The target is a flavodoxin-like domain-containing protein from Geodermatophilaceae.

Target sequence: MSRPRVLVTYASRHGSTRELAEALARELVESPTGRRADLFAAALPAESHPDPAAWDAVVLGSAVYAGRWLPPARDLATRCAGTLRRRPVWLFSSGPIGDPPYPPDEPEDAASLTALLAPRGHRVLPGRLDRSLLGFAERAVVTAMRAPVGDFRDWDGLREWAGEIATALAETPVTAPPGPSSGS

Starting minibinder: PNYEKIVSDLEKVYEEYKDSKDPDVKALMKRVDKRTKKARKILDEKGGNYSAEDLEEIRRILYPILYIQ

Computed backbone of the complex, before any changes:
């Protein structure tokens, strides 16, 4: 039996989400279930146009900028919707900051992405706010808001989620997908 | 947090950047404007008499402006 292949594809503006995607791919492979299944995972940017049809499962994520997913991730979801609906898909959105991160609201486009892709789950992940990476208007907003700067990412939570994904793949065969409302 | 000051500062940021030709800045300024107007409405209606629930509502209205990473 060939090894399961999981694509982790992402859109990132300032690198925080890229690092989350790379770590998620690593954690999938290193999870107890992933090791047992000889799971392969790779993190590829959405703008490189990875082909979901070449993968057994997909994790698709994006940084949230001004309440929305970035265009490369939205465009991939739209262009590849049929293929994505036919296999296990998880979504993630990276945005909340602060300690504790606040608020964990989903992005504006979460409902439409859910309807479009029928994902098995959607996780909102804390992010990183680094003033040195921001343009002038973004810095002005951060200053006006008195925003907490720093790295708020929850690496232990990411590892736990990777384990949940790997377990779900092992328990639900790819060749017999459930309906959109069943695998929550 | 002093939301009167925060909203006032956001209104100034909007005025400074509202005419930007950078599509990302334009999109950010649209969200700043929309959310600061909602927050301003609550601040004006309460006239300085903010409950804990009012302050949490203002925070929830403004916070997504910070989704910029």

Every structure and effect described here is a model's prediction, and none has been tested experimentally.

Can p.Val13Phe + p.Tyr17Val be expected to help the binder engage the target?

Prediction: No, it is inconsequential, and the starting design stays. On the binder's first helix, Phe13 extends valine's contact with target Ala140 to Phe136, Ala137 and Val141, while the shorter Val17 lets go of target Ala137. The gain and loss may cancel.

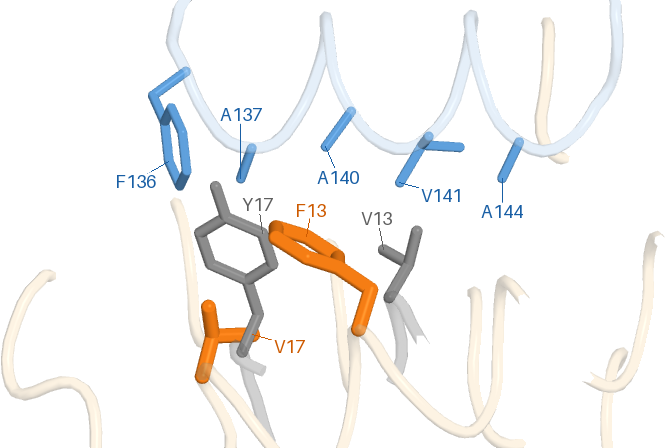
p.Val13Phe + p.Tyr17Val near target Phe136, Ala137, Ala140 and Val141, with old side chains gray, new ones orange and target residues blue. These views use one predicted model apiece and draw its polar contacts as dashes; the text counts only contacts that most of the models share.

True or false: with p.Val25Ile + p.Arg60Lys + p.Ile68Thr, predicted binding falls below that of the starting design.

Prediction: False; it binds better, and this becomes the best design so far. In the binder's tail, Ile68 lay against target Tyr65, Leu129 and Leu134, whereas Thr68 settles against Gly95. A small polar residue may suit that stretch of backbone, though three swaps share the credit. Binder Ile25 keeps valine's contact with target Ala137, and Lys60 lacks arginine's salt bridge to target Asp105.

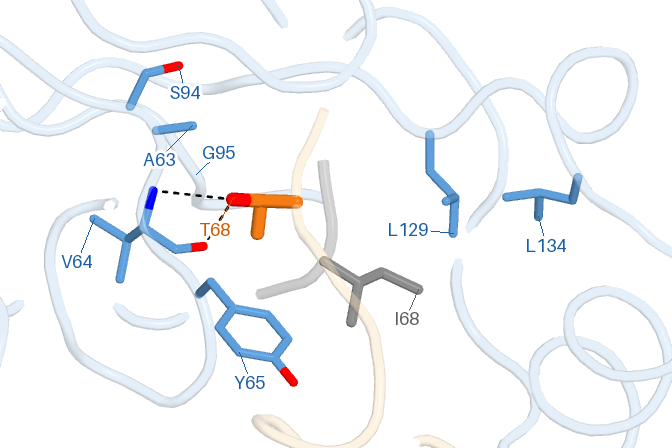
p.Ile68Thr among target Tyr65, Ser94, Gly95, Leu129 and Leu134.

If we swap in p.Arg59Tyr + p.Lys60Asn, does the modelled grip change?

Prediction: Yes, it loosens, so the variant is dropped. On the binder's third helix, Tyr59 rests against target Tyr102 as arginine did, and Asn60 adds a hydrogen bond to it. However, binder Glu56 and Tyr63 stop packing against that ring, which may outweigh the new bond.

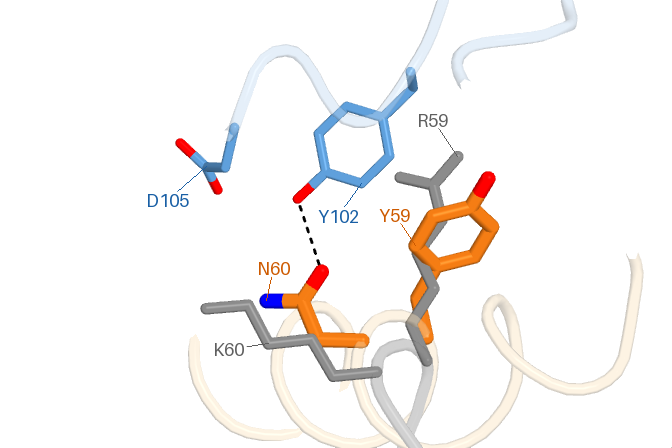
p.Arg59Tyr + p.Lys60Asn beside target Tyr102 and Asp105.

Is p.Leu10Ile + p.Val13Thr + p.Met29Ala predicted to benefit binding?

Prediction: No, it is strongly detrimental and is discarded. Binder Ile10 still meets target Ala144 and Met145, Thr13 touches Val141 as well as Ala140, and Ala29 gives up only a faint contact with Val141. The contacts don't explain so large a drop, though branching near the backbone at 10 and a hydroxyl at 13 may fit this greasy target helix poorly.

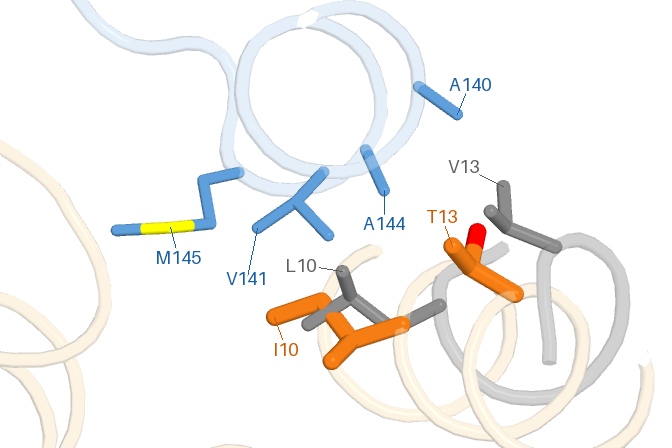
p.Leu10Ile + p.Val13Thr facing target Ala140, Val141, Ala144 and Met145.

True or false: p.Asp9Tyr + p.Gln69Leu leaves the binder with a weaker computed hold than the best design so far.

Prediction: True, it binds less well and is set aside. Binder Tyr9 stays against target Ala144 but cannot form aspartate's salt bridge with Arg146. At the tail's tip, Gln69 sat among target His14, Leu129 and Asp130, hydrogen-bonding to the Asp130 backbone, while Leu69 moves over to Tyr65 and Glu138. Both swaps remove a polar anchor, and either could be responsible.

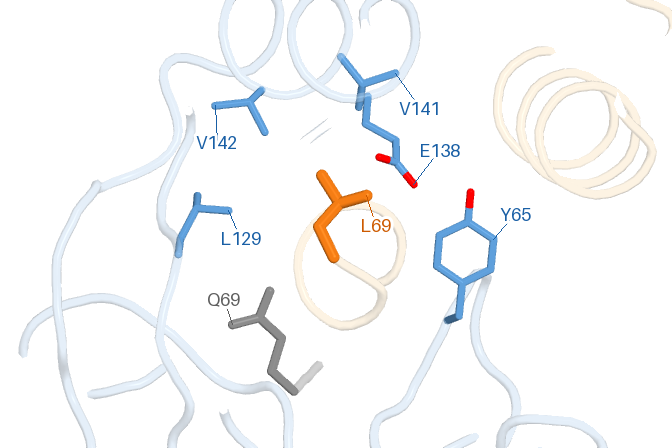
p.Gln69Leu near target Tyr65, Leu129 and Glu138, with the old binder laid onto the new pose.

With p.Asp9Asn + p.Leu28Ile + p.Arg31Lys, does the binder hold on any differently in the model?

Prediction: Yes, it holds less well, and the swaps are dropped. Binder Asn9 has aspartate's shape without its charge, and the salt bridge to target Arg146 goes. On the second helix, Leu28 reached target Ala137, Glu138 and Val141, but Ile28 reaches only Glu138. Binder Lys31 preserves arginine's hydrogen bond to target Tyr65, so the other two swaps are likelier culprits.

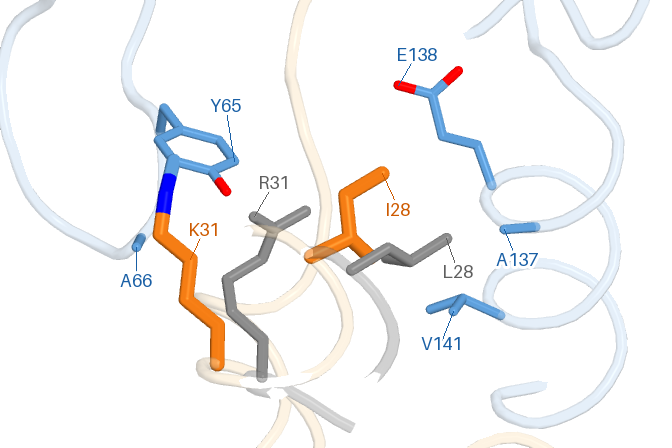
p.Leu28Ile + p.Arg31Lys near target Tyr65, Ala137, Glu138 and Val141.

Can p.Asn2Asp + p.Arg35Gln be regarded as beneficial for predicted engagement?

Prediction: Yes, it is beneficial, and this is now the best design so far. Neither binder position touches the target steadily just before or after the swaps, so direct contacts don't explain the gain. Elsewhere, binder Asp24 recovers a salt bridge with target Arg13, and Ile6 returns to target Met145. The more negative overall charge might help indirectly.

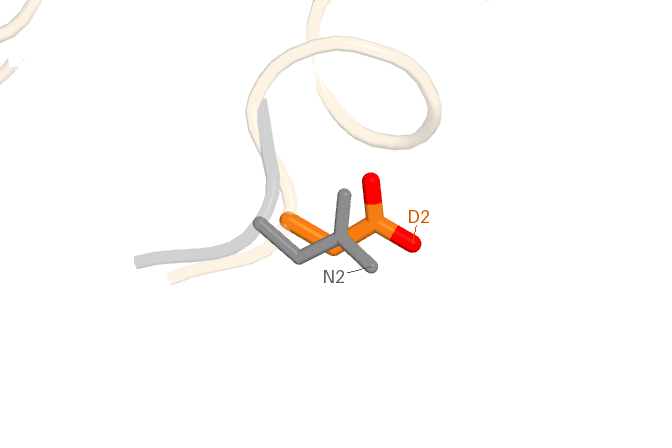
p.Asn2Asp, with no target residue close enough to be drawn.

True or false: with p.Tyr67Trp + p.Gln69Phe, the binder is expected to bind less well than the best design so far.

Prediction: True, it binds less well, and we leave it behind. By now, binder Tyr67 occupies a largely hydrophobic pocket of target Tyr65, Leu129, Leu134, Val141 and Val142, and hydrogen-bonds to the Glu138 backbone. Trp67 shifts toward target Gly95 and Pro96, and Phe69 takes over much of the pocket. The tail loses most of the backbone hydrogen bonds Gln69 made around target Ser12 to Ser16, probably a poor trade.

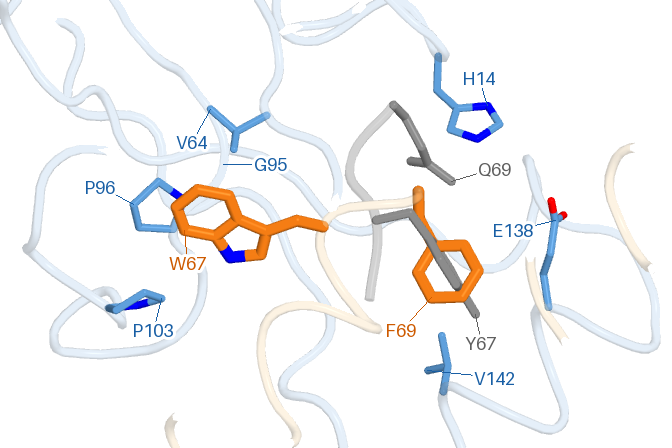
p.Tyr67Trp + p.Gln69Phe near target His14, Gly95, Pro96 and Val142, with the old binder laid onto the new pose.

Does swapping in p.Tyr17Met + p.Tyr63Ala + p.Ile65Lys alter the predicted hold?

Prediction: Yes, it weakens, so nothing carries forward. Binder Ala63 still touches target Tyr102 and Pro103 but loses tyrosine's reach to Met145, which binder Leu62 also leaves. That thinner cover may cost more than is gained by Met17 adding target Phe136, or by Lys65 making a backbone hydrogen bond with target Ala66.

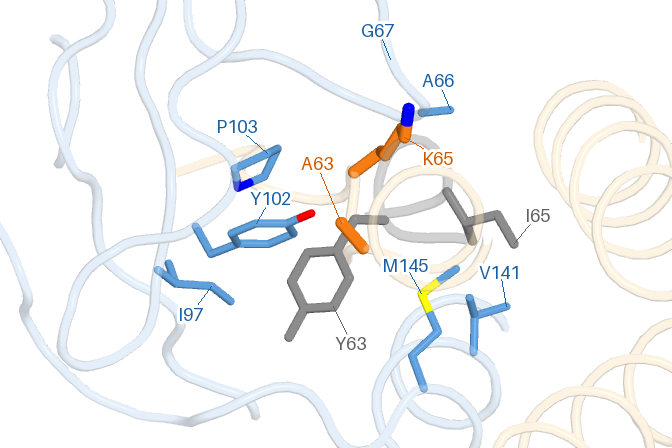
p.Tyr63Ala + p.Ile65Lys near target Ala66, Tyr102, Pro103 and Met145.

Does the model find p.Leu10His + p.Arg59Leu beneficial for engaging the target?

Prediction: No, it is highly detrimental and is not kept. Binder His10 puts a polar ring where leucine met target Ala144 and Met145, and binder Ile6 and Leu62 both lose Met145. Leu59 gives up arginine's contact with target Tyr102, and binder Glu56 loses its hydrogen bond there. Disturbing both patches at once could account for the size of the drop.

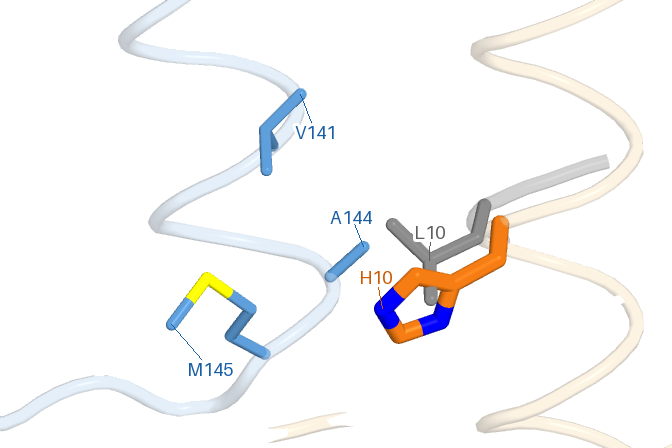
p.Leu10His against target Val141, Ala144 and Met145.

True or false: p.Asp9Gln + p.Arg31Val lowers predicted binding relative to the best design so far.

Prediction: True, it binds less well and is dropped. Binder Gln9 offers target Arg146 a hydrogen bond in place of a salt bridge. Binder Val31 keeps touching target Ala66 but loses the salt bridge arginine now makes with Glu108. Losing two charge pairs is a plausible cause.

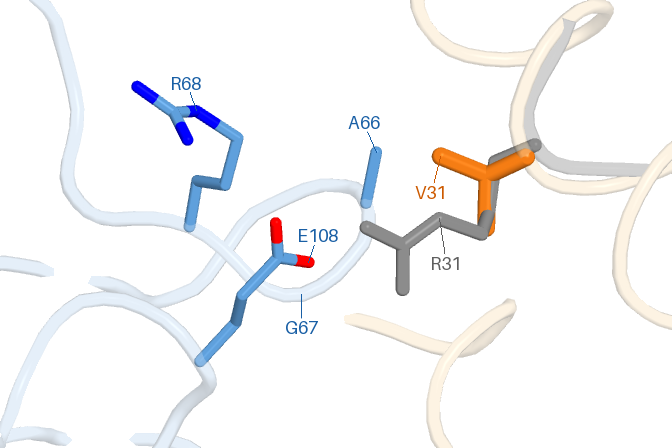
p.Arg31Val near target Ala66, Arg68 and Glu108.

If we bring in p.Pro23Glu + p.Asp33Lys + p.Pro64Val, is the computed grip any different?

Prediction: Yes, it holds on better, making this the best design so far. Binder positions 23 and 33 have no steady target contact either way, and Val64 keeps proline's backbone hydrogen bond with target Gly67. Nearby, binder Lys60 gains a salt bridge to target Asp105 and a backbone hydrogen bond to Tyr102. Removing two prolines may let the helices settle more favorably, but no swap is tested alone.

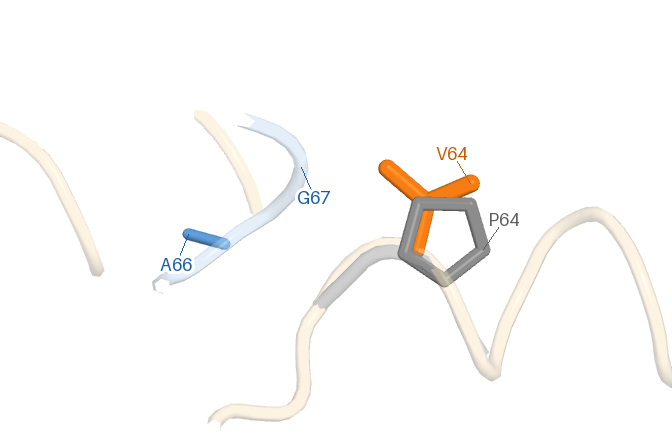
p.Pro64Val beside target Ala66 and Gly67.

Should we expect p.Val13Thr + p.Gln69Glu to benefit engagement?

Prediction: No, it is detrimental, and the variant goes no further. Binder Thr13 keeps valine's contact with target Ala140. Glu69 leaves glutamine's place beside target Leu129, Asp130 and Leu133 to hydrogen-bond extensively along Ser12 to Thr17. Those bonds may not repay the cost of burying a charge, or the threonine may be at fault.

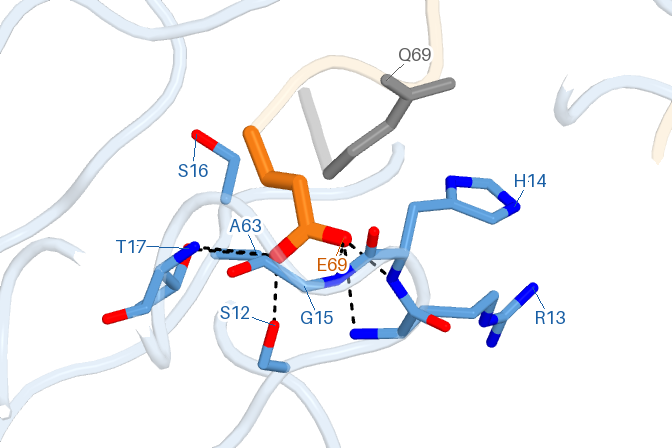
p.Gln69Glu alongside target Ser12, Arg13, His14, Gly15, Ser16 and Thr17.

True or false: with p.Leu28Trp + p.Arg31Leu + p.Ile65Tyr, the modelled binder no longer matches the best design so far.

Prediction: True, it binds far less well and is discarded. Binder Trp28 adds target Tyr65 and Ala137 to leucine's contacts, but its bulk may crowd the second helix, where Asp24 loses its salt bridge to target Arg13. Binder Leu31 forfeits arginine's salt bridge to target Glu108 and its hydrogen bond to the Ala66 backbone. Binder Tyr65, like the isoleucine before it, only grazes the target.

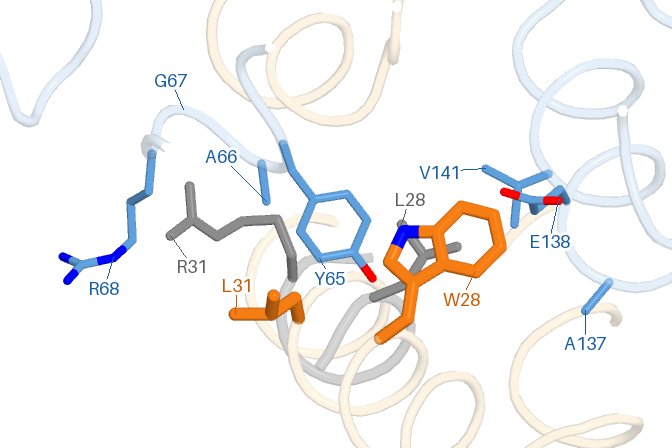
p.Leu28Trp + p.Arg31Leu near target Tyr65, Ala66, Ala137, Glu138 and Val141.

Does the predicted hold shift if we swap in p.Lys5Ile + p.Arg59Gly + p.Tyr67Lys?

Prediction: Yes, it weakens sharply, so the swaps are not kept. Of the pocket that binder Tyr67 filled, the charged Lys67 touches only target Tyr65. Binder Gly59 has almost no contact with target Tyr102, and glycine tends to destabilize helices. Binder Ile5 removes a positive charge near target Arg146, but any relief appears to be swamped.

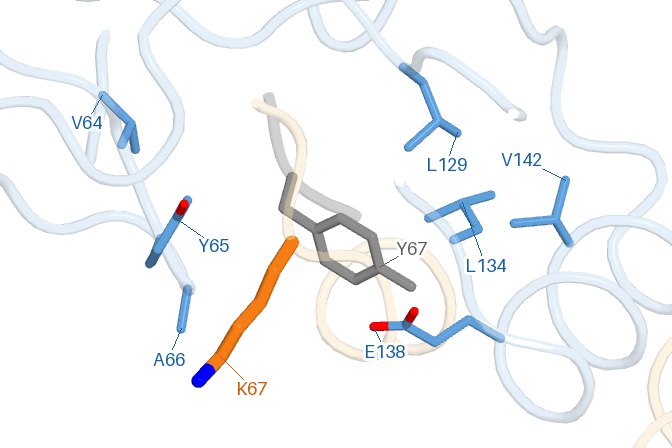
p.Tyr67Lys near target Tyr65, Leu129, Leu134, Glu138 and Val142.

Can p.Leu66Gln + p.Tyr67Trp + p.Gln69Arg be counted as a predicted benefit?

Prediction: No, it is strongly detrimental and is set aside. Binder Gln66 stays near target Met145 but loses leucine's backbone hydrogen bond with Ala66. Trp67 merely brushes target Val64 and Tyr65, and Arg69 hydrogen-bonds to target His14 without the backbone network of Gln69. The tail seems to lose its anchors together.

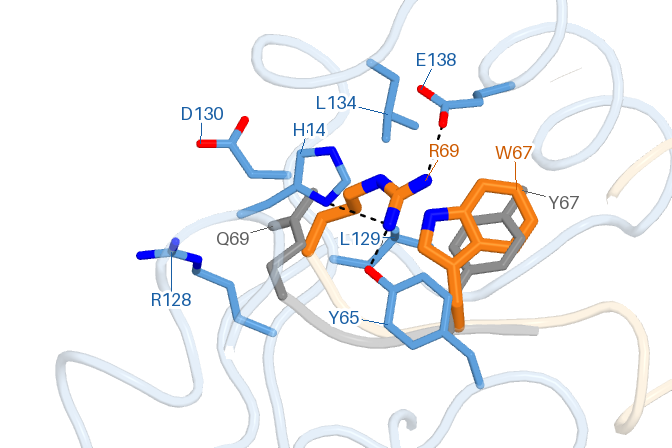
p.Tyr67Trp + p.Gln69Arg near target His14, Tyr65, Leu129 and Leu134.

True or false: p.Ala27Ile + p.Arg31Ser + p.Thr68Ile is computed to bind less well than the best design so far.

Prediction: True, it binds less well and is dropped. Binder Thr68 nestled against target Ser94, Gly95 and Gly127, hydrogen-bonding to the Ser94 backbone. Ile68 has no hydroxyl and returns to target Tyr65 and Leu129, displacing the tail. This fits the earlier gain with threonine, although binder Ser31 also loses the salt bridge to target Glu108. Binder Ile27 adds only glancing contact.

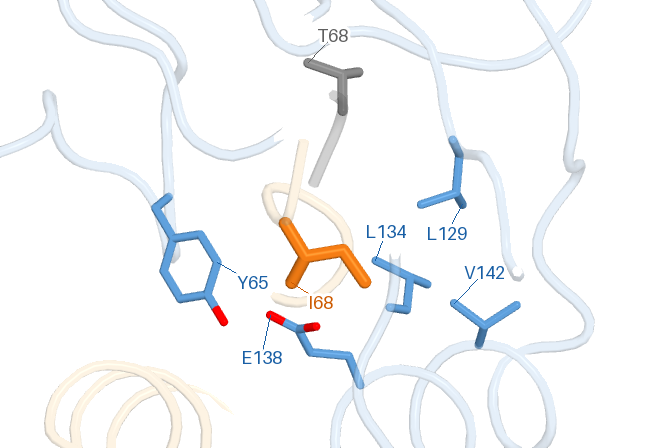
p.Thr68Ile near target Tyr65, Leu129 and Leu134, with the old binder laid onto the new pose.

The best design overall carries p.Asn2Asp + p.Pro23Glu + p.Val25Ile + p.Asp33Lys + p.Arg35Gln + p.Arg60Lys + p.Pro64Val + p.Ile68Thr. It is predicted to bind far better than the starting design, and its interface is modelled with confidence.

Final sequence: PDYEKIVSDLEKVYEEYKDSKDEDIKALMKRVKKQTKKARKILDEKGGNYSAEDLEEIRKILYVILYTQ

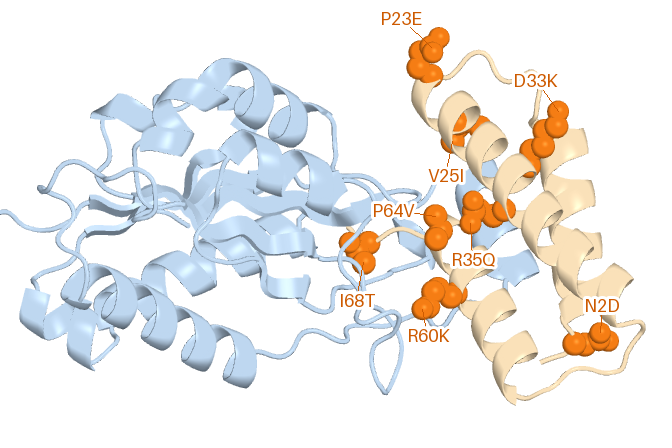
The whole final complex, with the target pale blue, the binder pale orange and side chains that differ from the start as orange spheres.

What does this target want? Because swaps always came in groups, the lessons for individual positions are inferences. The predictions favor a tail with tyrosine at binder position 67 filling the pocket around target Leu129, Leu134 and Val142, a small hydroxyl-bearing threonine at 68 beside target Ser94, and neutral glutamine at 69 by target His14 and Asp130.

Along the target helix from Ala137 to Met145, they favor hydrophobic cover from binder Ile6, Leu10, Val13, Ile25, Leu28, Leu62, Tyr63 and Leu66, with some room for a ring at 13. Around that core, they favor binder Arg59 against target Tyr102 and complementary charges: binder Asp9, Asp24, Arg31 and Lys60 paired with target Arg146, Arg13, Glu108 and Asp105, respectively.

The changes to avoid, on these predictions, are neutralizing binder position 9, replacing the arginines at 31 and 59, reshaping the leucines at 10 and 28, shrinking Tyr63, putting tryptophan or lysine at 67, and placing a hydrophobic or charged side chain at 69.